The binder covers an arginine-rich helix and the neighbouring loops on its target, a bacterial methylated-DNA-[protein]-cysteine S-methyltransferase DNA binding domain-containing protein. All structures and outcomes here are computed, with no experimental check.

Target: MSIESSPVPLNKTARIEAIIALIPAGRVVSYGQVADLAGLPGRARLVGKVLRETDKVLPWHRVLGAAGTISLPKGSPSFAEQTGRLQREGVVVIGGRVRMKEWQWQPDLAELLFLLPF

Starting minibinder, 69 residues: QSKEEIAAIIRALLREFIEKYLSQGFDDYYTLSLAFFEFFEKQLGIKVEDDDLSEAIEGILYRWWRRYQ

Predicted starting complex, target first:
């Protein structure tokens, strides 16, 4: 079942979800980068809210703070889960931090225009 | 009820937040935003559920963060 294209622009949540769904395994993005790509500059916190509330299966573990930080409480099950998922994809995580210069997703704008429904 | 009144409240709370917590250091805007929203909610005794309010808060906070950098 495909998501129907609409002549009305996708809502903010749907745009954010669409960006996150495209992050490749073994790459990471910042909350701010997702917001920028979704056309919502300055709304990094909204990206976090969408990830907490979404009913979709998304690669949430690939989204980090801009400094490469896992933003979940250290010692929590969610922190361990995010760390483990990244490690299984080959991403180096040290002390709850990822080197963004090495691992950050750098999508081609032409490729994104082809893939995004908005 | 006006957007000006809401913005004034956000700015007042941001000034207080900066005075109390900025010295702790924040790695990035996202972690700052989580801390400020928590402070905002505790000071006002509410949960920020409305997207228009969230957007107003982030707009003021993010513009400040960019200038602070």
């Amino acid at each position: 079942m495909s998501i129907e294209s609409s002549p009305v622009p996708l809502n903010k949540t749907a745009r954010i979800e669409a960006i996150i769904a495209l992050i490749p395994a073994g790459r990471v993005v910042s909350y701010g980068q997702v917001a920028d790509l979704a056309g919502l500059p300055g709304r990094a916190r909204l990206v976090g809210k969408v990830l907490r509330e979404t009913d979709k299966v998304l690669p949430w573990h690939r989204v980090l703070g801009a400094a490469g930080t896992i933003s979940l409480p250290k010692g929590s099950p969610s922190f361990a889960e995010q760390t483990g998922r990244l490690q299984r994809e080959g991403v180096v995580v040290i002390g709850g931090r990822v080197r963004m210069k090495e691992w950050q997703w750098q999508p081609d704008l032409a490729e994104l225009l082809f893939l995004l429904p908005f | 009820q006006s957007k000006e009144e809401i913005a004034a409240i956000i700015r007042a709370l941001l000034r207080e937040f900066i005075e109390k917590y900025l010295s702790q250091g924040f790695d990035d805007y996202y972690t700052l935003s989580l801390a400020f929203f928590e402070f905002f909610e505790k000071q006002l005794g509410i949960k920020v559920e409305d997207d228009d309010l969230s957007e107003a808060i982030e707009g003021i906070l993010y513009r400040w963060w960019r200038r602070y950098q």

The binder's second helix lies against target Arg45, its acidic third helix faces target Arg43, and a loop meets target Gly65 to Thr69. Each mutant derives from the parent, the best design so far. Residues belong to the binder unless marked as the target's.

## Mutant 1

Tyr30→Ile + Leu34→Val + Phe37→Tyr. Tyr30 nestles among target Tyr31, Ala44, Arg45 and Gly48 and hydrogen-bonds to target Arg52. Phe37 rests on target Arg45, which Leu34 grazes. The mutant is predicted to be a much weaker binder than the parent, with no reliable placement. Isoleucine may underfill the ring's site.

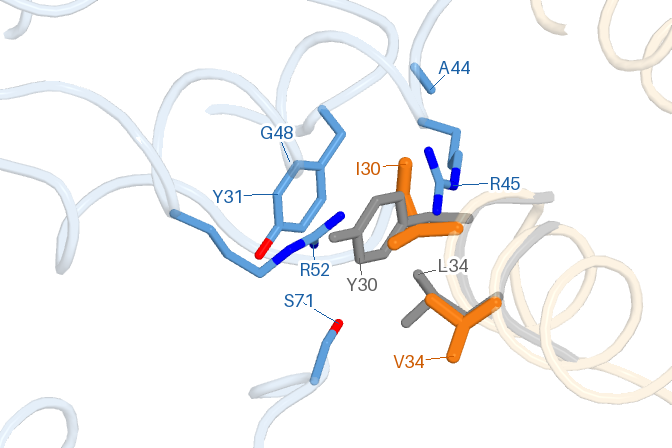
Tyr30→Ile + Leu34→Val on the parent's pose near target Tyr31 and Arg45, with old side chains gray, new ones orange and target residues blue. Each close-up shows one of several predicted models, with close polar atoms joined by dashes; the discussion ignores those that don't recur across predictions.

## Mutant 2

Asp27→Trp + Tyr30→Gly + Leu34→Arg. Asp27 pairs with target Arg97, while Tyr30 and, marginally, Leu34 meet target Arg45. Predicted affinity falls far below the parent's. No clear pose emerges, plausibly because both a ring and a salt bridge are gone.

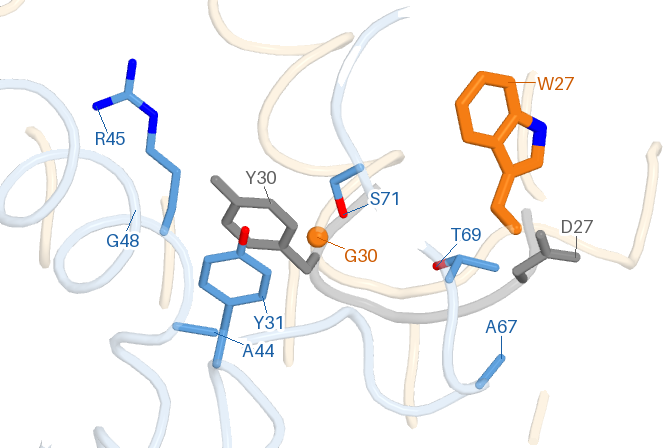
Tyr30→Gly + Asp27→Trp on the parent's pose, near target Tyr31 and Thr69.

## Mutant 3

Lys20→Asp + Tyr30→Asp + Glu55→Asp. Lys20 has no steady partner, Tyr30 lies against the target helix, and Glu55 pairs with target Lys12. The computed consequence is a large loss in binding. Placement is uncertain, but a carboxylate probably suits the ring's site poorly.

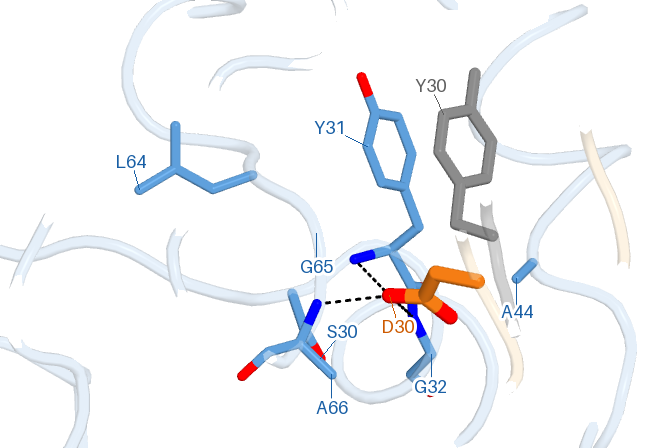
Tyr30→Asp with target Tyr31, Ala44 and Gly65.

## Mutant 4

Tyr29→Leu + Asp51→Arg + Tyr62→His. The tyrosines touch target Ala44 and Gly42 respectively, and Asp51 bridges target Lys12 and Arg43. With these substitutions, the binder is expected to bind much worse. It finds no dependable pose; Arg51 may repel the aspartate's former partners.

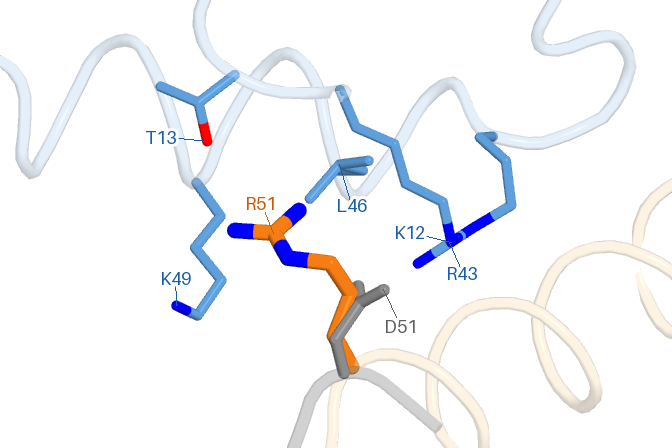
Asp51→Arg on the parent's pose, near target Lys12 and Arg43.

## Mutant 5

Asp51→Gln + Glu55→Trp + Tyr62→Leu. Both acids engage target Lys12 and Arg43, and Tyr62 covers target Gly42. Calculations indicate that the set strongly disfavors complex formation. The geometry is unresolved, though losing two acids beside a basic patch could account for the drop.

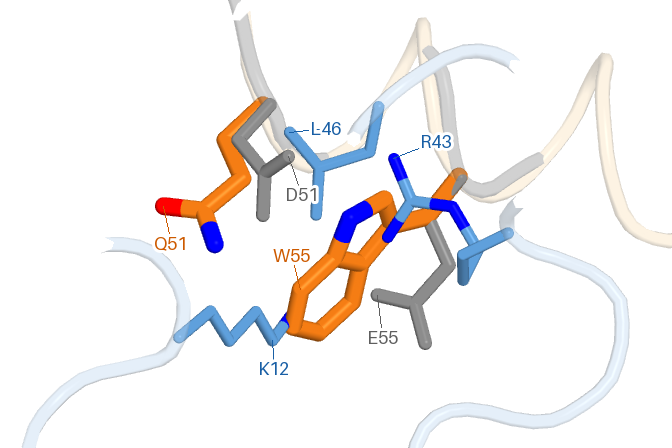
Glu55→Trp + Asp51→Gln on the parent's pose, near target Lys12 and Arg43.

## Mutant 6

Leu13→Lys + Tyr29→Phe + Ser54→Asp. Leu13 has no steady partner, Tyr29 touches target Ala44, and Ser54 brushes target Arg43 and Arg45. The predicted call is enhanced binding, and this mutant becomes the parent.

Asp54 forms salt bridges with both arginines, Phe29 meets target Gly42, and Lys13 makes no lasting contact. Asp27 loses its bridge to target Arg97. The new charge pairing likely drives the gain, although it is not tested alone.

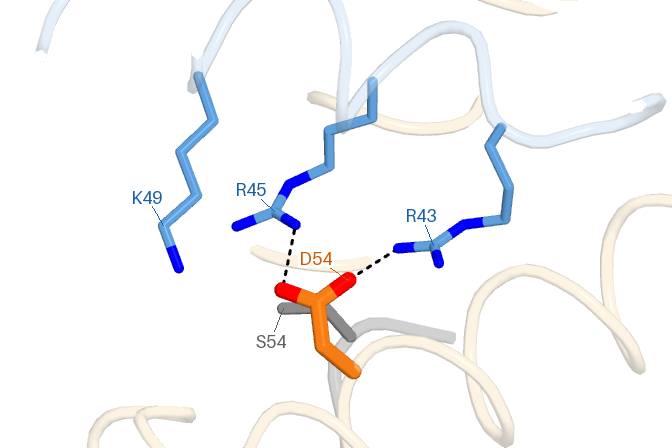
Ser54→Asp with target Arg43, Arg45 and Lys49.

## Mutant 7

Leu34→Met + Phe37→Ile + Glu58→Ile. Leu34 and Phe37 lean on target Arg45; Glu58 hydrogen-bonds to that residue's backbone and pairs with target Arg43. The mutant is modelled as a far weaker binder than its new parent. No pose is trustworthy, perhaps because isoleucine can make neither of Glu58's polar interactions.

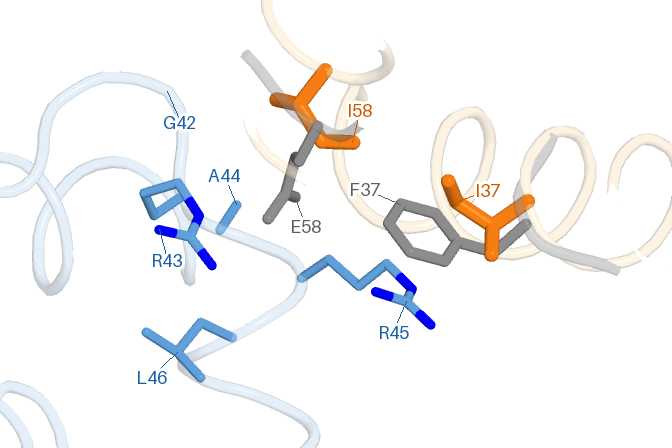
Glu58→Ile + Phe37→Ile with target Arg43 and Arg45.

## Mutant 8

Tyr30→Val + Glu58→Tyr + Tyr62→Leu. Tyr30 and Glu58 both contact target Arg45, and Tyr62 covers target Pro41 and Gly42. Against the parent, predicted affinity drops steeply. The complex is poorly defined, possibly because both contacting helices lose an anchor.

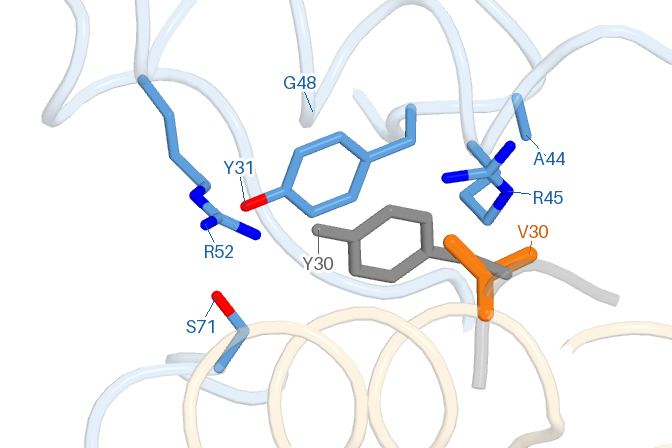
Tyr30→Val with target Tyr31, Arg45 and Gly48.

## Mutant 9

Asp27→Ser + Asp54→Gln + Glu58→Asp. Asp27 currently lacks a steady partner, while Asp54 and Glu58 hold target Arg43 and Arg45. The computed effect is a large loss in binding, without a settled pose. Glutamine lacks the charge, and Asp58 may be too short to reach the target backbone.

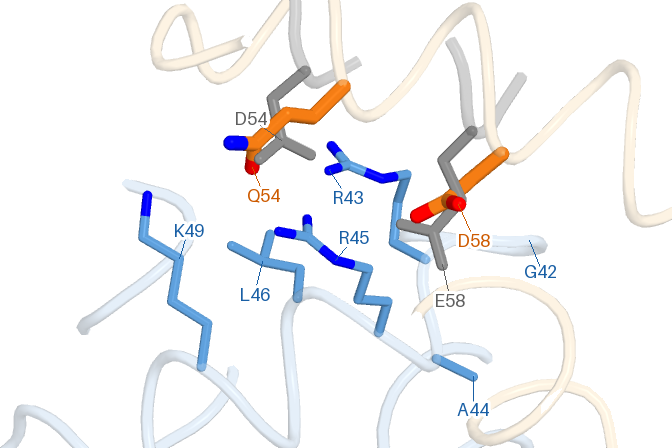
Glu58→Asp + Asp54→Gln on the parent's pose, near target Arg43 and Arg45.

## Mutant 10

Asp28→Leu + Ser33→Leu + Glu58→Trp. Asp28 hydrogen-bonds to the backbone of target Ala66, and Ser33 and Glu58 meet target Arg45. So altered, the binder is expected to bind far worse. It cannot be placed reliably; the bulkier groups probably crowd the interface and forfeit backbone hydrogen bonds.

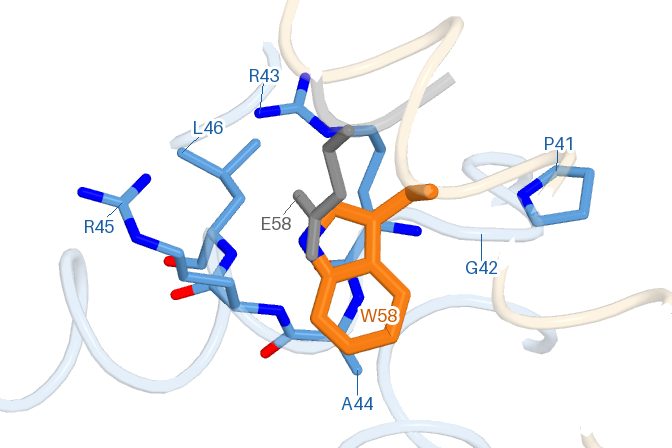
Glu58→Trp on the parent's pose, near target Gly42, Arg43 and Arg45.

## Mutant 11

Tyr30→Phe + Glu55→Asp + Tyr62→His. Tyr30's contacts include target Gly48, Glu55 pairs with target Lys12, and Tyr62 covers target Pro41 and Gly42. Calculations show complex formation strongly disfavored.

Phe30 keeps most ring contacts but loses target Gly48, Asp55 pairs with target Arg43 instead, and His62 loses target Pro41. These small losses may add up, but do not clearly explain so large a drop.

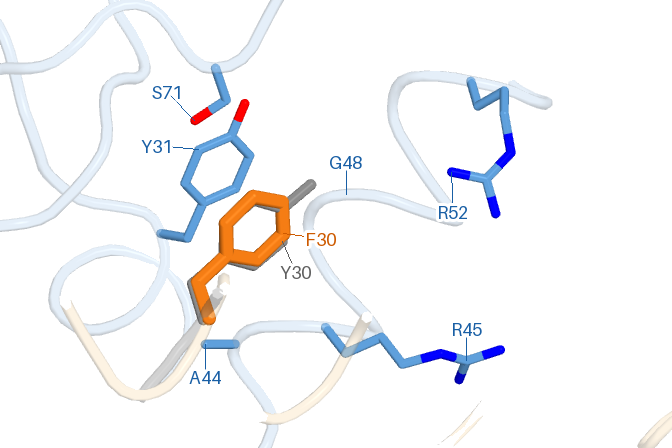
Tyr30→Phe with target Tyr31, Arg45 and Gly48.

## Mutant 12

Lys13→Leu + Phe29→Asp + Leu34→Glu. Lys13 has no stable contact, Phe29 touches target Gly42, and Leu34 meets target Arg45. The predicted call is greatly reduced binding.

Glu34 gains a salt bridge to target Arg45, but Ser33 loses hold of that arginine and Asp29 only skims target Ala66. Lost packing may outweigh the added charge pairing.

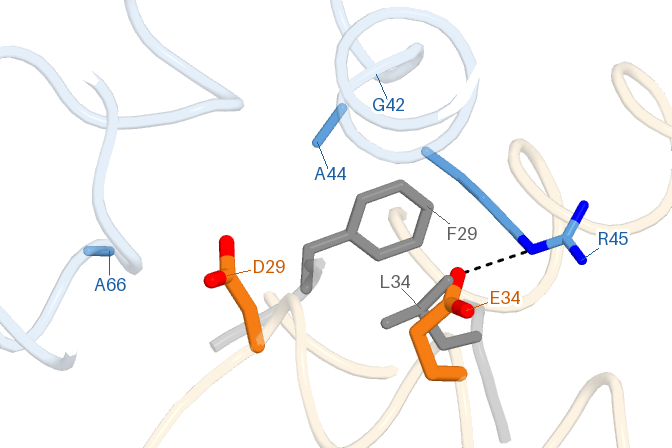
Leu34→Glu + Phe29→Asp with target Gly42, Arg45 and Ala66.

## Mutant 13

Phe29→Gln + Ser33→Asp + Tyr62→Phe. Both rings touch target Gly42, and Ser33 sits against target Arg45. This mutant is predicted to be much the weaker binder.

Gln29 hydrogen-bonds to the backbone of target Gly42, and Asp33 and Phe62 keep their predecessors' contacts. Glu58 slips off that glycine, yet Asp51 and Glu55 gain bridges to target Arg43. The contacts leave the result unexplained.

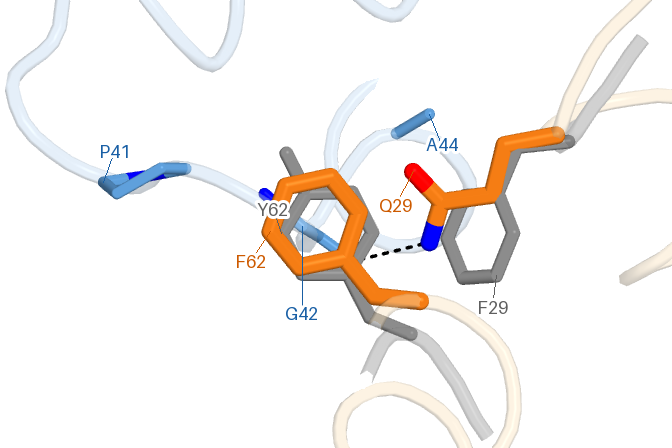
Tyr62→Phe + Phe29→Gln with target Pro41, Gly42 and Ala44.

## Mutant 14

Phe37→Tyr + Asp54→Ile + Tyr62→His. Phe37 rests on target Arg45, Asp54 bridges target Arg43 and Arg45, and Tyr62 covers target Pro41 and Gly42. Modelled affinity sinks far below the parent's. No convincing pose appears, and losing Asp54's charge is a plausible cause.

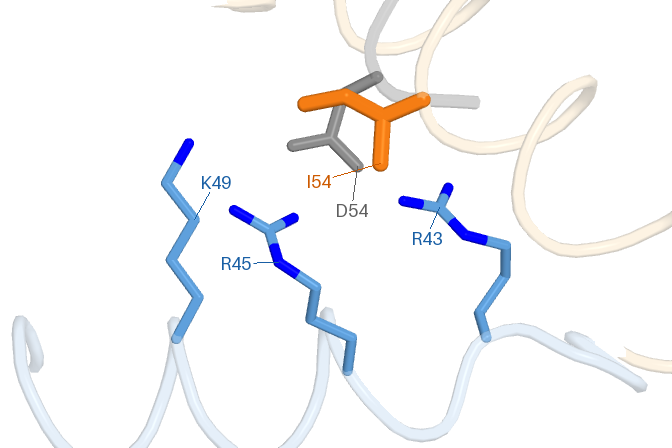
Asp54→Ile on the parent's pose, near target Arg43 and Arg45.

## Mutant 15

Ala12→Glu + Thr31→Pro + Phe37→Val. Of the old residues, only Phe37 has a steady partner, target Arg45. The computed consequence is a gain in binding, and this mutant becomes the parent.

Pro31 settles against target Thr69, Val37 still meets target Arg45, and Glu12 has no steady contact. Asp27 regains target Arg97 and Asp28 bonds to the backbone of target Ala67, although Phe29 and Leu34 lose contacts and Glu55 loses its salt bridge. Proline near the start of the helix may steady the preceding loop, but its contribution is not isolated.

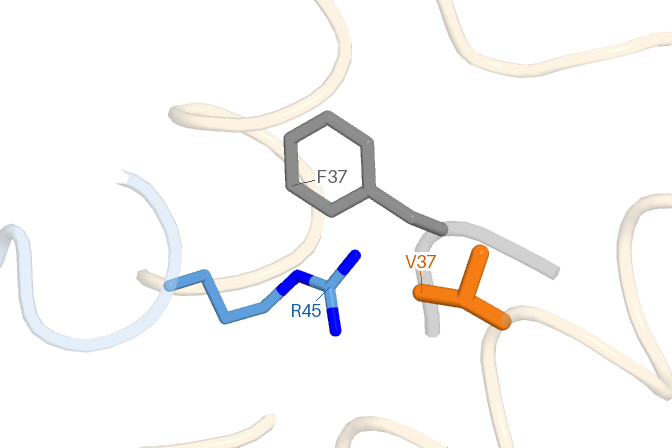
Phe37→Val with target Arg45.

## Mutant 16

Tyr30→Asp + Pro31→Ala + Asp54→Glu. Tyr30 fills its site and bonds to target Arg52, Pro31 touches target Thr69, and Asp54 bridges target Arg43 and Arg45. With these changes, binding is expected to be far worse. The pose is indeterminate; since Glu54 keeps the charge, the missing ring seems the likeliest cause.

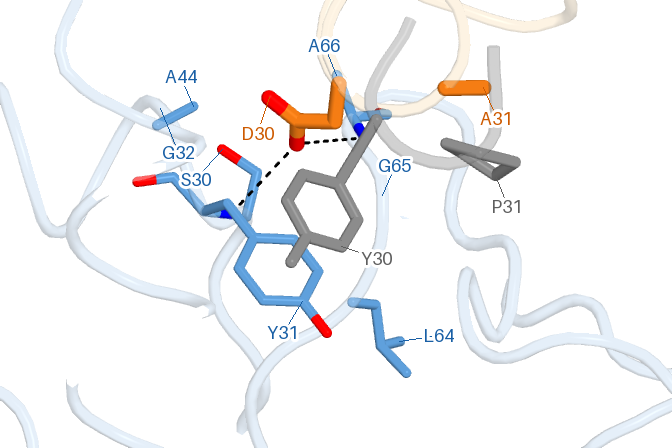
Tyr30→Asp + Pro31→Ala with target Tyr31, Ala44 and Gly65.

## What the predictions favor

The best design is mutant 15, predicted to bind far better than the start. It carries Ala12→Glu + Leu13→Lys + Tyr29→Phe + Thr31→Pro + Phe37→Val + Ser54→Asp.

Final sequence: QSKEEIAAIIREKLREFIEKYLSQGFDDFYPLSLAFVEFFEKQLGIKVEDDDLDEAIEGILYRWWRRYQ

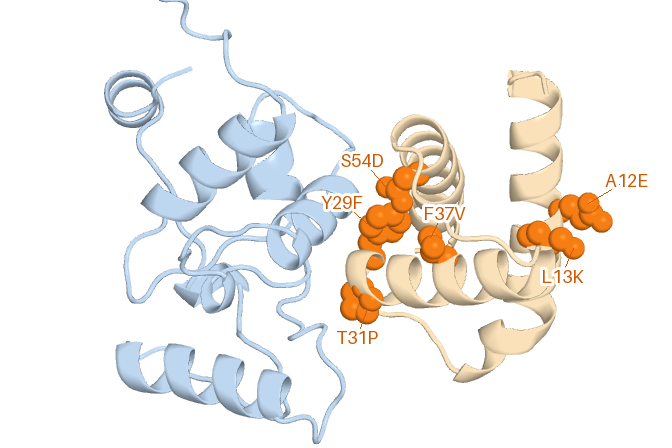
The final complex, with the target pale blue, the binder pale orange and side chains that differ from the start as orange spheres.

Because substitutions always come in groups, preferences at single positions are inferences. The predictions favor tyrosine at 30, its ring against the target helix and its hydroxyl available to target Arg52. They favor acids around target Arg43 and Arg45: aspartate at 54 to bridge both, and glutamate at 58 to reach the target backbone, supported by Asp51 and Glu55. Along the target's loops, they favor Asp28 for backbone hydrogen bonds, Asp27 opposite target Arg97, and proline at 31 against target Thr69. Serine at 33 and valine at 37 suffice beside target Arg45.

The changes to avoid are replacing Tyr30 or Glu58, even conservatively, and removing or reversing the third helix's negative charges. Every mutant replacing Tyr62 is also predicted to fare much worse. Extra acid is not enough in itself: mutants placing it at 29, 30, 33 or 34 all lose predicted affinity, which suggests that this basic surface rewards negative charge only where it also fits.